A glutamate on a helix, ringed by antibody side chains, marks this site on an HPr family phosphocarrier protein from an Oscillospiraceae bacterium.

Target: MTIRFASVNDIKEFVSIATVQPFSIRVDDGEHCVNATSFMEMCTLDFRKPLAVDAGSAENEAQLALAAQNYIAS

Starting antibody Fv: VH: EVQLQESGPSLVKPSQTLSLTCSVTGDSVTSGLWNWIRKFPGNKLEYMGYISPRGRTAYNPSLESRISITRDTSKNQYYLQLNSVTTEDTATYFCARLDIELRSFYWGQGTTLTVSS VL: QAVVTQESALTTSPGETVTLTCRSSTGAITTDITVNWVQEKPDHLFTGLIGGISNRVPGVPARFSGSLIGDKAALTITGAQTEDEAIYFCALSSGGSFVFGGGTKLTVL

Backbone model:
Amino acid sequence: MTIRFASVNDIKEFVSIATVQPFSIRVDDGEHCVNATSFMEMCTLDFRKPLAVDAGSAENEAQLALAAQNYIAS
Amino acid sequence: EVQLQESGPSLVKPSQTLSLTCSVTGDSVTSGLWNWIRKFPGNKLEYMGYISPRGRTAYNPSLESRISITRDTSKNQYYLQLNSVTTEDTATYFCARLDIELRSFYWGQGTTLTVSS
Amino acid sequence: QAVVTQESALTTSPGETVTLTCRSSTGAITTDITVNWVQEKPDHLFTGLIGGISNRVPGVPARFSGSLIGDKAALTITGAQTEDEAIYFCALSSGGSFVFGGGTKLTVL
């Protein structure tokens, strides 16, 4: 799925969502691919761009999408 | 240094609502996950739920019908409300911060609450 | 919901290395699961030791380390001290929340 952030508080929120999941989440801005549970790594991404999210499986992505609905880019 | 202090009544009657406050200094209640955890007699810990940086809440399914976690960012406090208590809710209640950088818990001192008629 | 299993009790001696383990009923604990280790001392004194898998909380003695060993999370105390006698809990991220283990009582004799 694809996500977009408007502020640092959105990044903090997404990191908090990832922290409570039992699976790997990677976020990619086209240049860097980082661990969603690392706030410092997430802050290195280009937030002007839509971000690609890889949760490892369709099942994991569906579970993540429920918690992260407000950040899904249409 | 982050400090968390629980406050509230020490005794509540069955069927009433338990209400606790966590007062936070040294950090913002929007900085990470702000949690409630309780310890029963007999050394069992139960994770109760959290409030997130943007105010999203998540609860232990066993409590979901009775629990509410809220906050007041202007007072830098967050709250636990547990409805329809029974003697099985007698426990020591802790507020705790989960830091988003280390993903580690920072614990309050705990407050013991007894449910008794 | 996951069941988190820990040894009920372990005994060690000062200077020895001891390892406490934490297992999930839902499968192997992986590097992206949030693992927490916490210490409880008398009068409900809870101290966070490890966040993530291995991130030591500032101020926690270097003898405490977190790791994965096989399918389990582990807390290792290298050179145990008498003051390390306590109950140790692990917590795992599970289903968008956390689950605590039953705790391990560590005795240092």
């Amino acid at each position: 799925m694809t996500i977009r952030f408007a502020s640092v508080n959105d990044i903090k929120e997404f990191v908090s969502i990832a922290t409570v999941q039992p699976f790997s989440i990677r976020v990619d801005d086209g240049e860097h691919c980082v661990n969603a549970t690392s706030f410092m790594e997430m802050c290195t991404l280009d937030f002007r761009k839509p971000l690609a999210v890889d949760a490892g499986s369709a099942e994991n992505e569906a579970q993540l999408a429920l918690a992260a609905q407000n950040y899904i880019a249409s | 240094e982050v400090q968390l202090q629980e406050s509230g009544p020490s005794l509540v009657k069955p069927s009433q609502t338990l209400s606790l406050t966590c007062s936070v200094t040294g950090d913002s209640v929007t900085s990470g996950l702000w949690n409630w955890i309780r310890k029963f007699p007999g050394n069992k810990l139960e994770y109760m739920g959290y409030i997130s940086p943007r105010g999203r809440t998540a609860y232990n399914p066993s409590l979901e019908s009775r629990i509410s976690i809220t906050r007041d960012t202007s007072k830098n406090q967050y709250y636990l409300q547990l409805n329809s208590v029974t003697t099985e809710d007698t426990a020591t209640y802790f507020c705790a911060r989960l830091d988003i950088e280390l993903r580690s818990f920072y614990w309050g001192q705990g407050t013991t609450l007894t449910v008794s008629s | 919901q996951a069941v988190v299993t820990q040894e009920s009790a372990l005994t060690t001696s000062p200077g020895e290395t001891v390892t406490l383990t934490c297992r999930s009923s839902t499968g192997a604990i992986t590097t992206d699961i949030t693992v927490n280790w916490v210490q409880e001392k008398p009068d409900h004194l809870f101290t966070g030791l490890i966040g993530g898998i291995s991130n030591r909380v500032p101020g926690v003695p270097a003898r405490f380390s977190g790791s994965l060993i096989g399918d389990k999370a582990a807390l290792t105390i290298t050179g145990a001290q008498t003051e390390d006698e306590a109950i140790y809990f692990c917590a795992l991220s599970s289903g968008g929340s956390f689950v605590f283990g039953g705790g391990t009582k560590l005795t240092v004799l």

Every structure and every shift in binding here is a computed prediction, unchecked by measurement. Numbering is sequential along each chain. Antibody residues are marked heavy or light, and all others are the target's. Each trial mutates the incumbent, the best design so far.

What follows from heavy S to T at position 52 and P to Q at position 53? The serine hydrogen-bonds to that glutamate, E13, and the proline rests against K12, E13 and S16.

Predicted affinity decreases, and the starting design stays. Threonine keeps the E13 bond, while glutamine bonds to S16 and the K12 backbone. Heavy R54 leaves N9 and heavy E101 leaves F39, which may outweigh the additions.

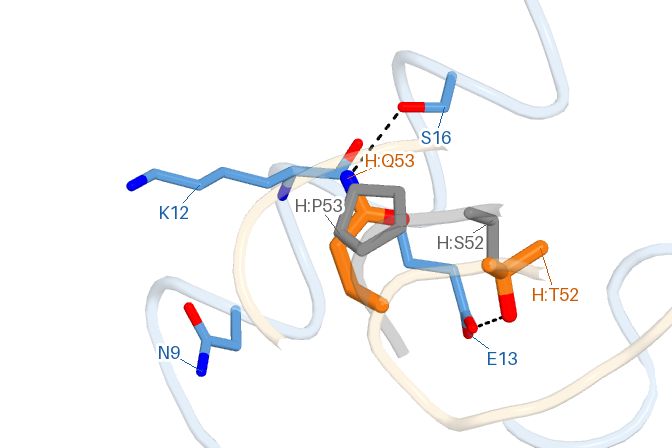
Heavy S52T and P53Q beside N9, K12, E13 and S16, with old side chains gray, new ones orange and target residues blue. Throughout, dashed lines are the polar contacts of just the one model drawn; the discussion ignores those that don't recur across predictions.

How about heavy L to Y at position 33 and L to Q at position 98? The first leucine lies against S16, and the second grazes T19.

A large predicted loss results, with no reliable placement on the target. Added bulk or polarity may disturb the packing.

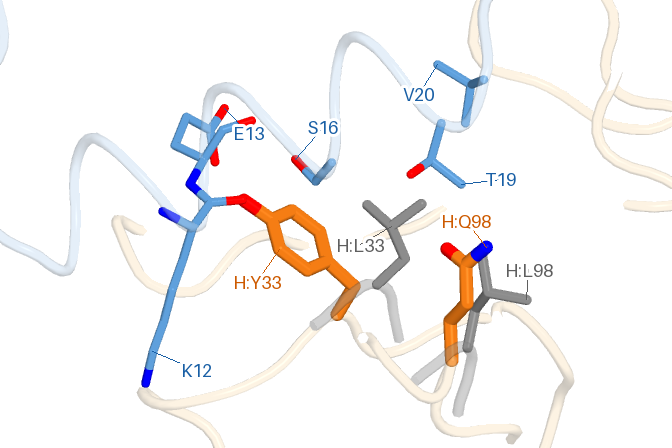
Heavy L33Y and L98Q, overlaid on the earlier pose, with K12, E13, S16, T19 and V20.

What if heavy P to Q at position 53 comes with light G to I at position 95? The proline meets K12, E13 and S16, while the glycine skims V20, P22 and Q63.

Predicted affinity increases, making this the incumbent. Heavy Q53 hydrogen-bonds with K12, E13 and S16 and touches N9. Light I95 settles against P22 and Q63, plausibly covering surface that glycine leaves bare. The same glutamine appears in the first trial's loss, so its partner mutation matters.

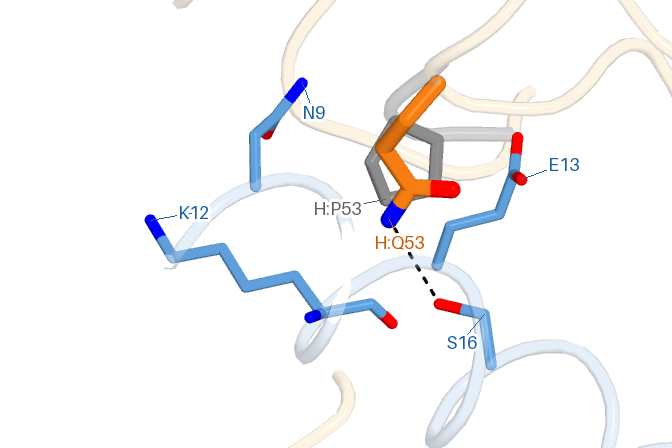
Heavy P53Q with N9, K12, E13 and S16.

Where do heavy S to D at position 31 and Y to F at position 50 lead? The serine brushes N9 and K12, the tyrosine I17 and V20.

The pair underperforms badly in silico. Both replacements make only faint contact, and heavy T30 and Q53 lose N9, suggesting that the neighbouring loops shift.

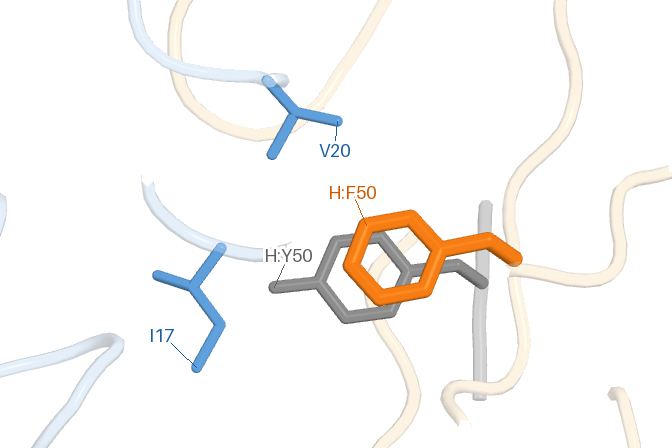
Heavy Y50F with I17 and V20.

What comes of heavy L to V at position 98 and light D to V at position 32? In the incumbent, the leucine contacts S16 and T19, the aspartate F23 and S24.

Predicted affinity decreases sharply. Light V32 keeps both neighbours, but heavy V98 has no lasting contact, perhaps because it is too short to reach the helix.

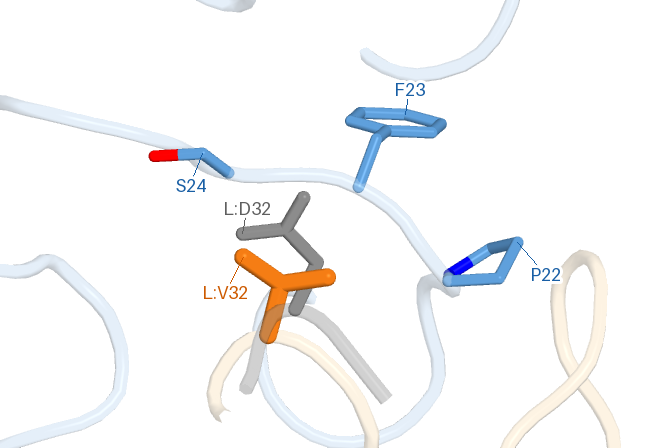
Light D32V with P22, F23 and S24.

How do heavy Q to T at position 53 and R to V at position 56 fare? The glutamine bonds with K12, E13 and S16, and the arginine leans on Q69.

By the model, this design is less likely to bind. Valine finds A67, but threonine only grazes E13, so the missing hydrogen bonds are a plausible cost.

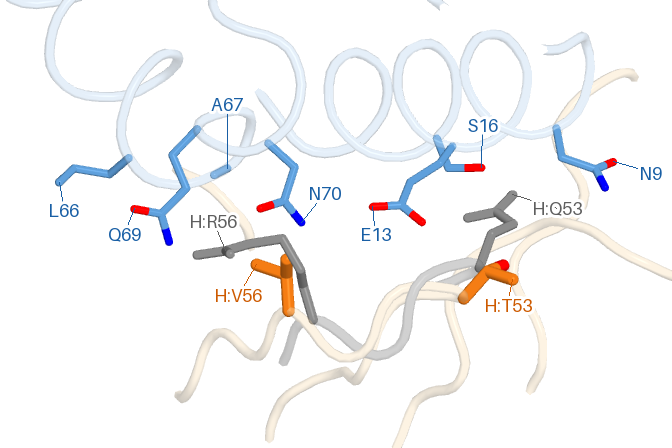
Heavy Q53T and R56V with N9, E13, S16, A67 and Q69.

What happens with heavy R to E at position 103 and light I to G at position 95? The arginine touches T19 and hydrogen-bonds to T37, while the isoleucine covers P22 and Q63.

The predicted loss is large, and no dependable complex emerges. Either reversing the charge or removing the hydrophobic side chain could be responsible.

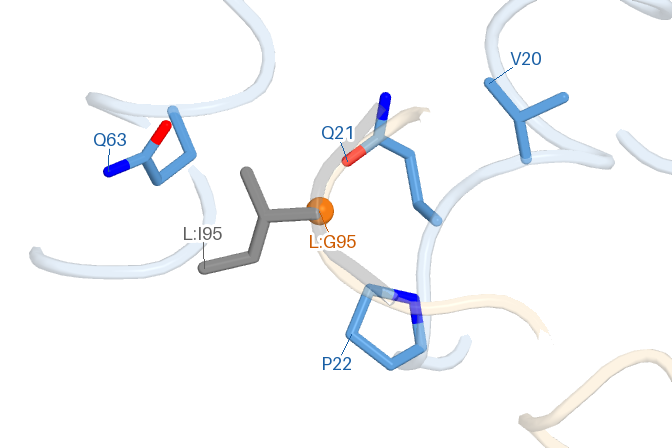
Light I95G, overlaid on the earlier pose, with V20, Q21, P22 and Q63.

And heavy L to F at position 98 with R to Y at position 103? Both original residues meet T19, with the leucine also reaching S16 and the arginine T37.

This variant underperforms heavily in silico, and its placement is uncertain. Two rigid rings may crowd the space around T19.

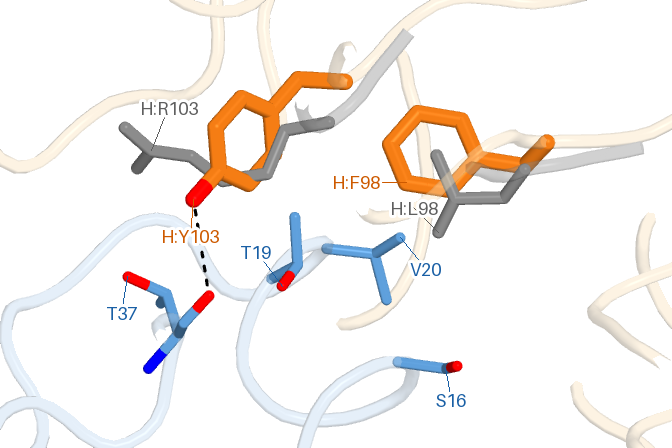
Heavy L98F and R103Y with S16, T19, V20 and T37.

What is the effect of heavy R to Q at position 56 and light I to Q at position 33? The arginine sits against Q69, the isoleucine against P22.

Predicted affinity decreases steeply. Heavy Q56 makes only glancing contacts. Light Q33 still meets P22, though a polar amide probably suits that nonpolar ring less well.

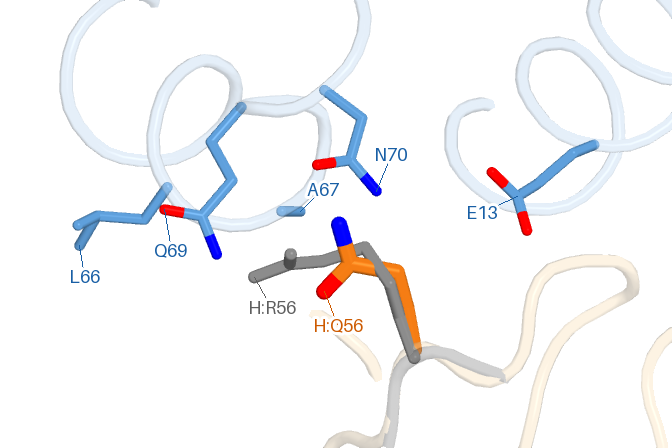
Heavy R56Q with E13, L66, A67, Q69 and N70.

How does the design respond to heavy Q to V at position 53 and light D to H at position 32? The glutamine bonds with K12, E13 and S16, and the aspartate adjoins F23 and S24.

The result is a predicted loss. Histidine keeps only S24, and valine only a backbone bond to E13. Like threonine earlier, valine may be too short to stand in for glutamine.

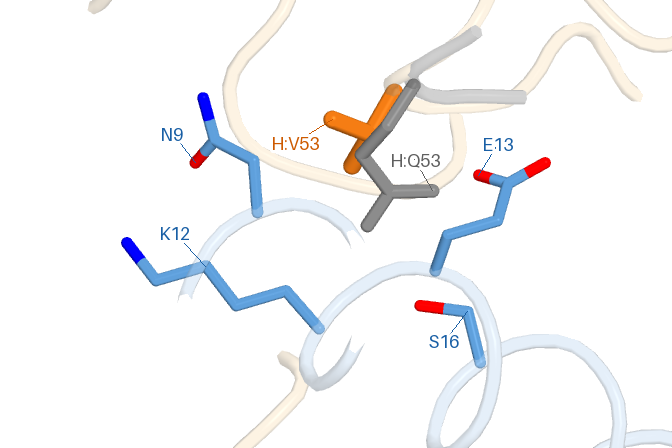
Heavy Q53V with N9, K12, E13 and S16.

What about light D to I at position 32 and G to V at position 96? The aspartate touches F23 and S24, while the glycine's backbone hydrogen-bonds to V20 and Q21.

Binding becomes far less likely, by the model, with no trustworthy arrangement of the complex. A branched residue may distort the backbone shape that glycine allows, though the isoleucine could also contribute.

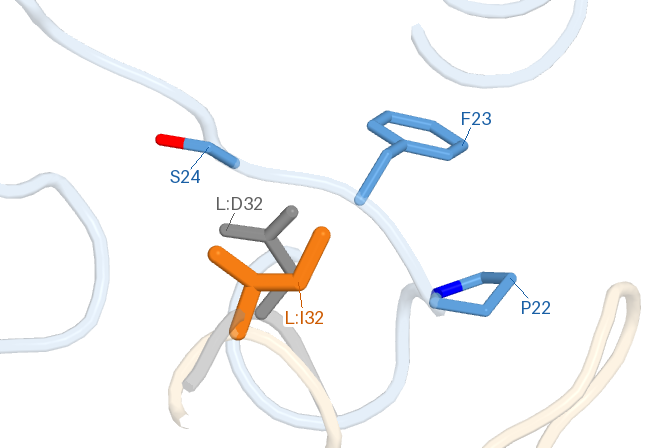
Light D32I with P22, F23 and S24.

What do heavy I to K at position 100 and light D to E at position 32 bring? The isoleucine nestles among K12, V15, S16 and F39, and the aspartate lies by F23 and S24.

They bring a large predicted loss and no credible binding geometry. Lysine would put a charge in a largely nonpolar patch beside positive K12, a likely penalty.

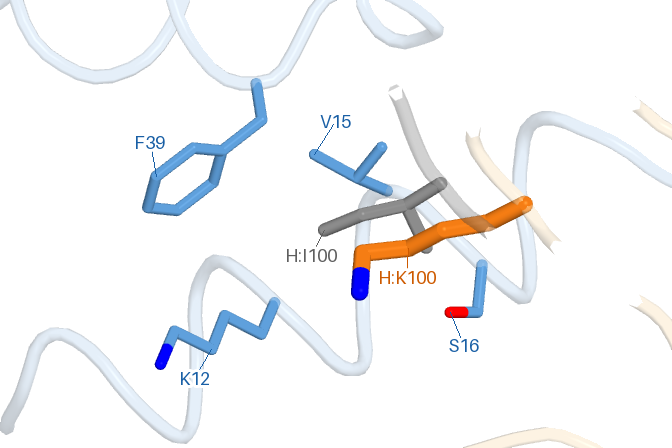
Heavy I100K with K12, V15, S16 and F39.

How do heavy G to L at position 55 and light S to E at position 93 turn out? The glycine skims E13, while the serine touches V20 and bonds to the Q21 backbone.

Predicted affinity decreases greatly, leaving the complex unresolved. Both sites may lack room for larger side chains.

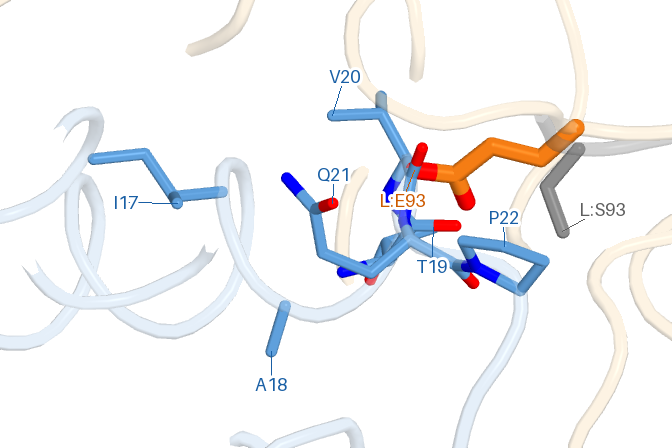
Light S93E, overlaid on the earlier pose, with target residues I17 through P22.

What results from light T to N at position 34 and I to V at position 95? The threonine contacts T19 and bonds to its backbone, and the isoleucine meets P22 and Q63.

Predicted affinity is essentially unchanged, so the incumbent stays. Asparagine preserves the backbone bond and valine the packing, which probably explains the tolerance.

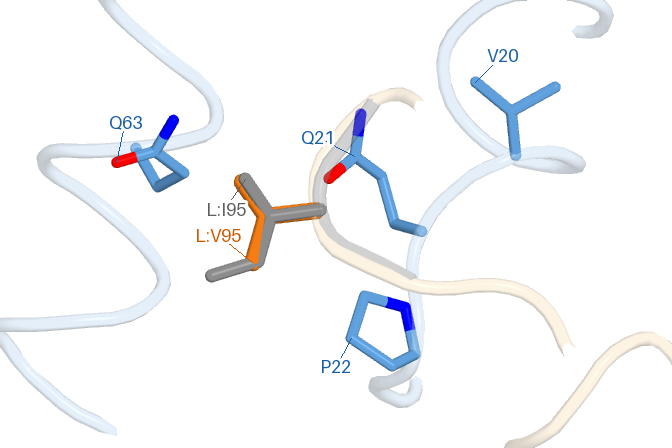
Light I95V with V20, Q21, P22 and Q63.

Where do light D to S at position 32 and S to D at position 94 take the design? The aspartate rests on F23 and S24, and the serine brushes V20, Q21 and P22.

The pair outperforms the incumbent in silico and replaces it. Light S32 keeps the same neighbours and light D94 remains peripheral, so the contacts do not explain the gain.

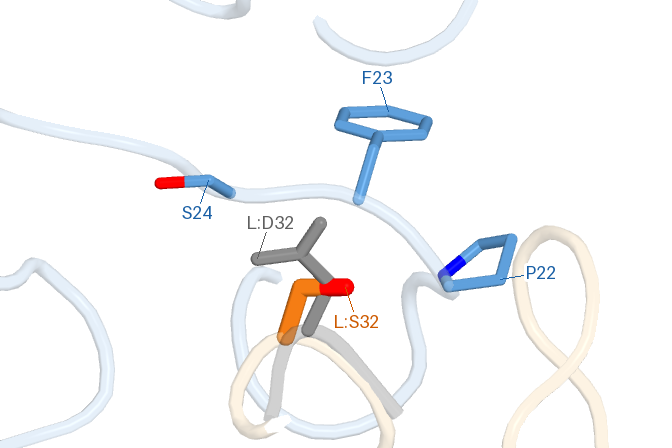
Light D32S with P22, F23 and S24.

What follows heavy G to N at position 32 and E to F at position 101? Neither original residue holds a steady contact in the incumbent.

There is a predicted gain, and both mutations are kept. Heavy N32 stays off the target, while heavy F101 lies against F39. Pairing the aromatic rings is the likely benefit, although no trial isolates it.

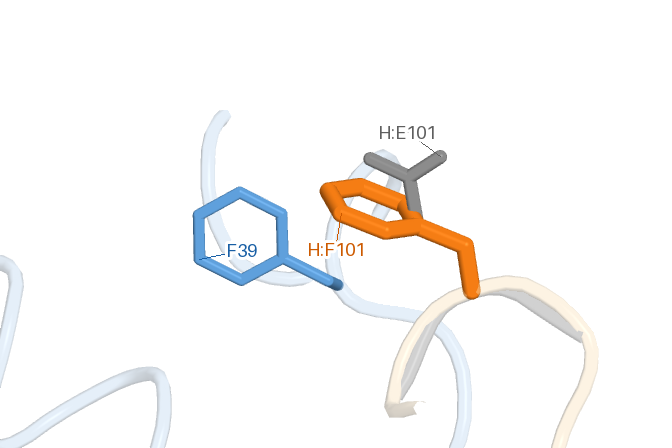
Heavy E101F with F39.

The best design overall carries heavy G32N, P53Q and E101F with light D32S, S94D and G95I. It far outperforms the start in silico, and its interface is modelled with confidence.

Final design: VH: EVQLQESGPSLVKPSQTLSLTCSVTGDSVTSNLWNWIRKFPGNKLEYMGYISQRGRTAYNPSLESRISITRDTSKNQYYLQLNSVTTEDTATYFCARLDIFLRSFYWGQGTTLTVSS VL: QAVVTQESALTTSPGETVTLTCRSSTGAITTSITVNWVQEKPDHLFTGLIGGISNRVPGVPARFSGSLIGDKAALTITGAQTEDEAIYFCALSDIGSFVFGGGTKLTVL

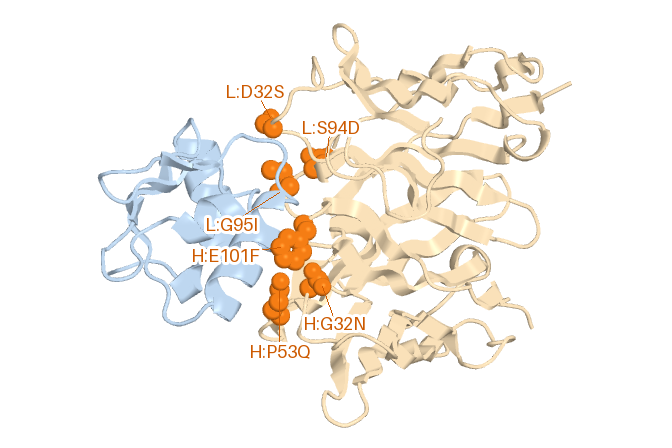
The whole final complex, with the target pale blue, the binder pale orange and side chains that differ from the start as orange spheres.

For this target, the predictions favor polar partners along the helix: heavy S52 bonding to E13, a long amide at heavy 53 reaching K12 and S16, and heavy R54 and R56 forming salt bridges with D10 and E13. Around F39 they favor hydrophobic heavy I100 and aromatic F101, with heavy R103 spanning T19 and T37 and leucines retained at heavy 33 and 98. From T19 to P22, they favor nonpolar light I33, F98 and isoleucine or valine at light 95, alongside compact light T34, S93 and G96 for hydrogen bonds involving the backbone.

Because mutations come in pairs, the cautions are tentative. The predictions argue against short branched residues at heavy 53, charge at heavy 100, replacing the arginines at heavy 56 and 103, and bulk at heavy 55 or light 93 and 96.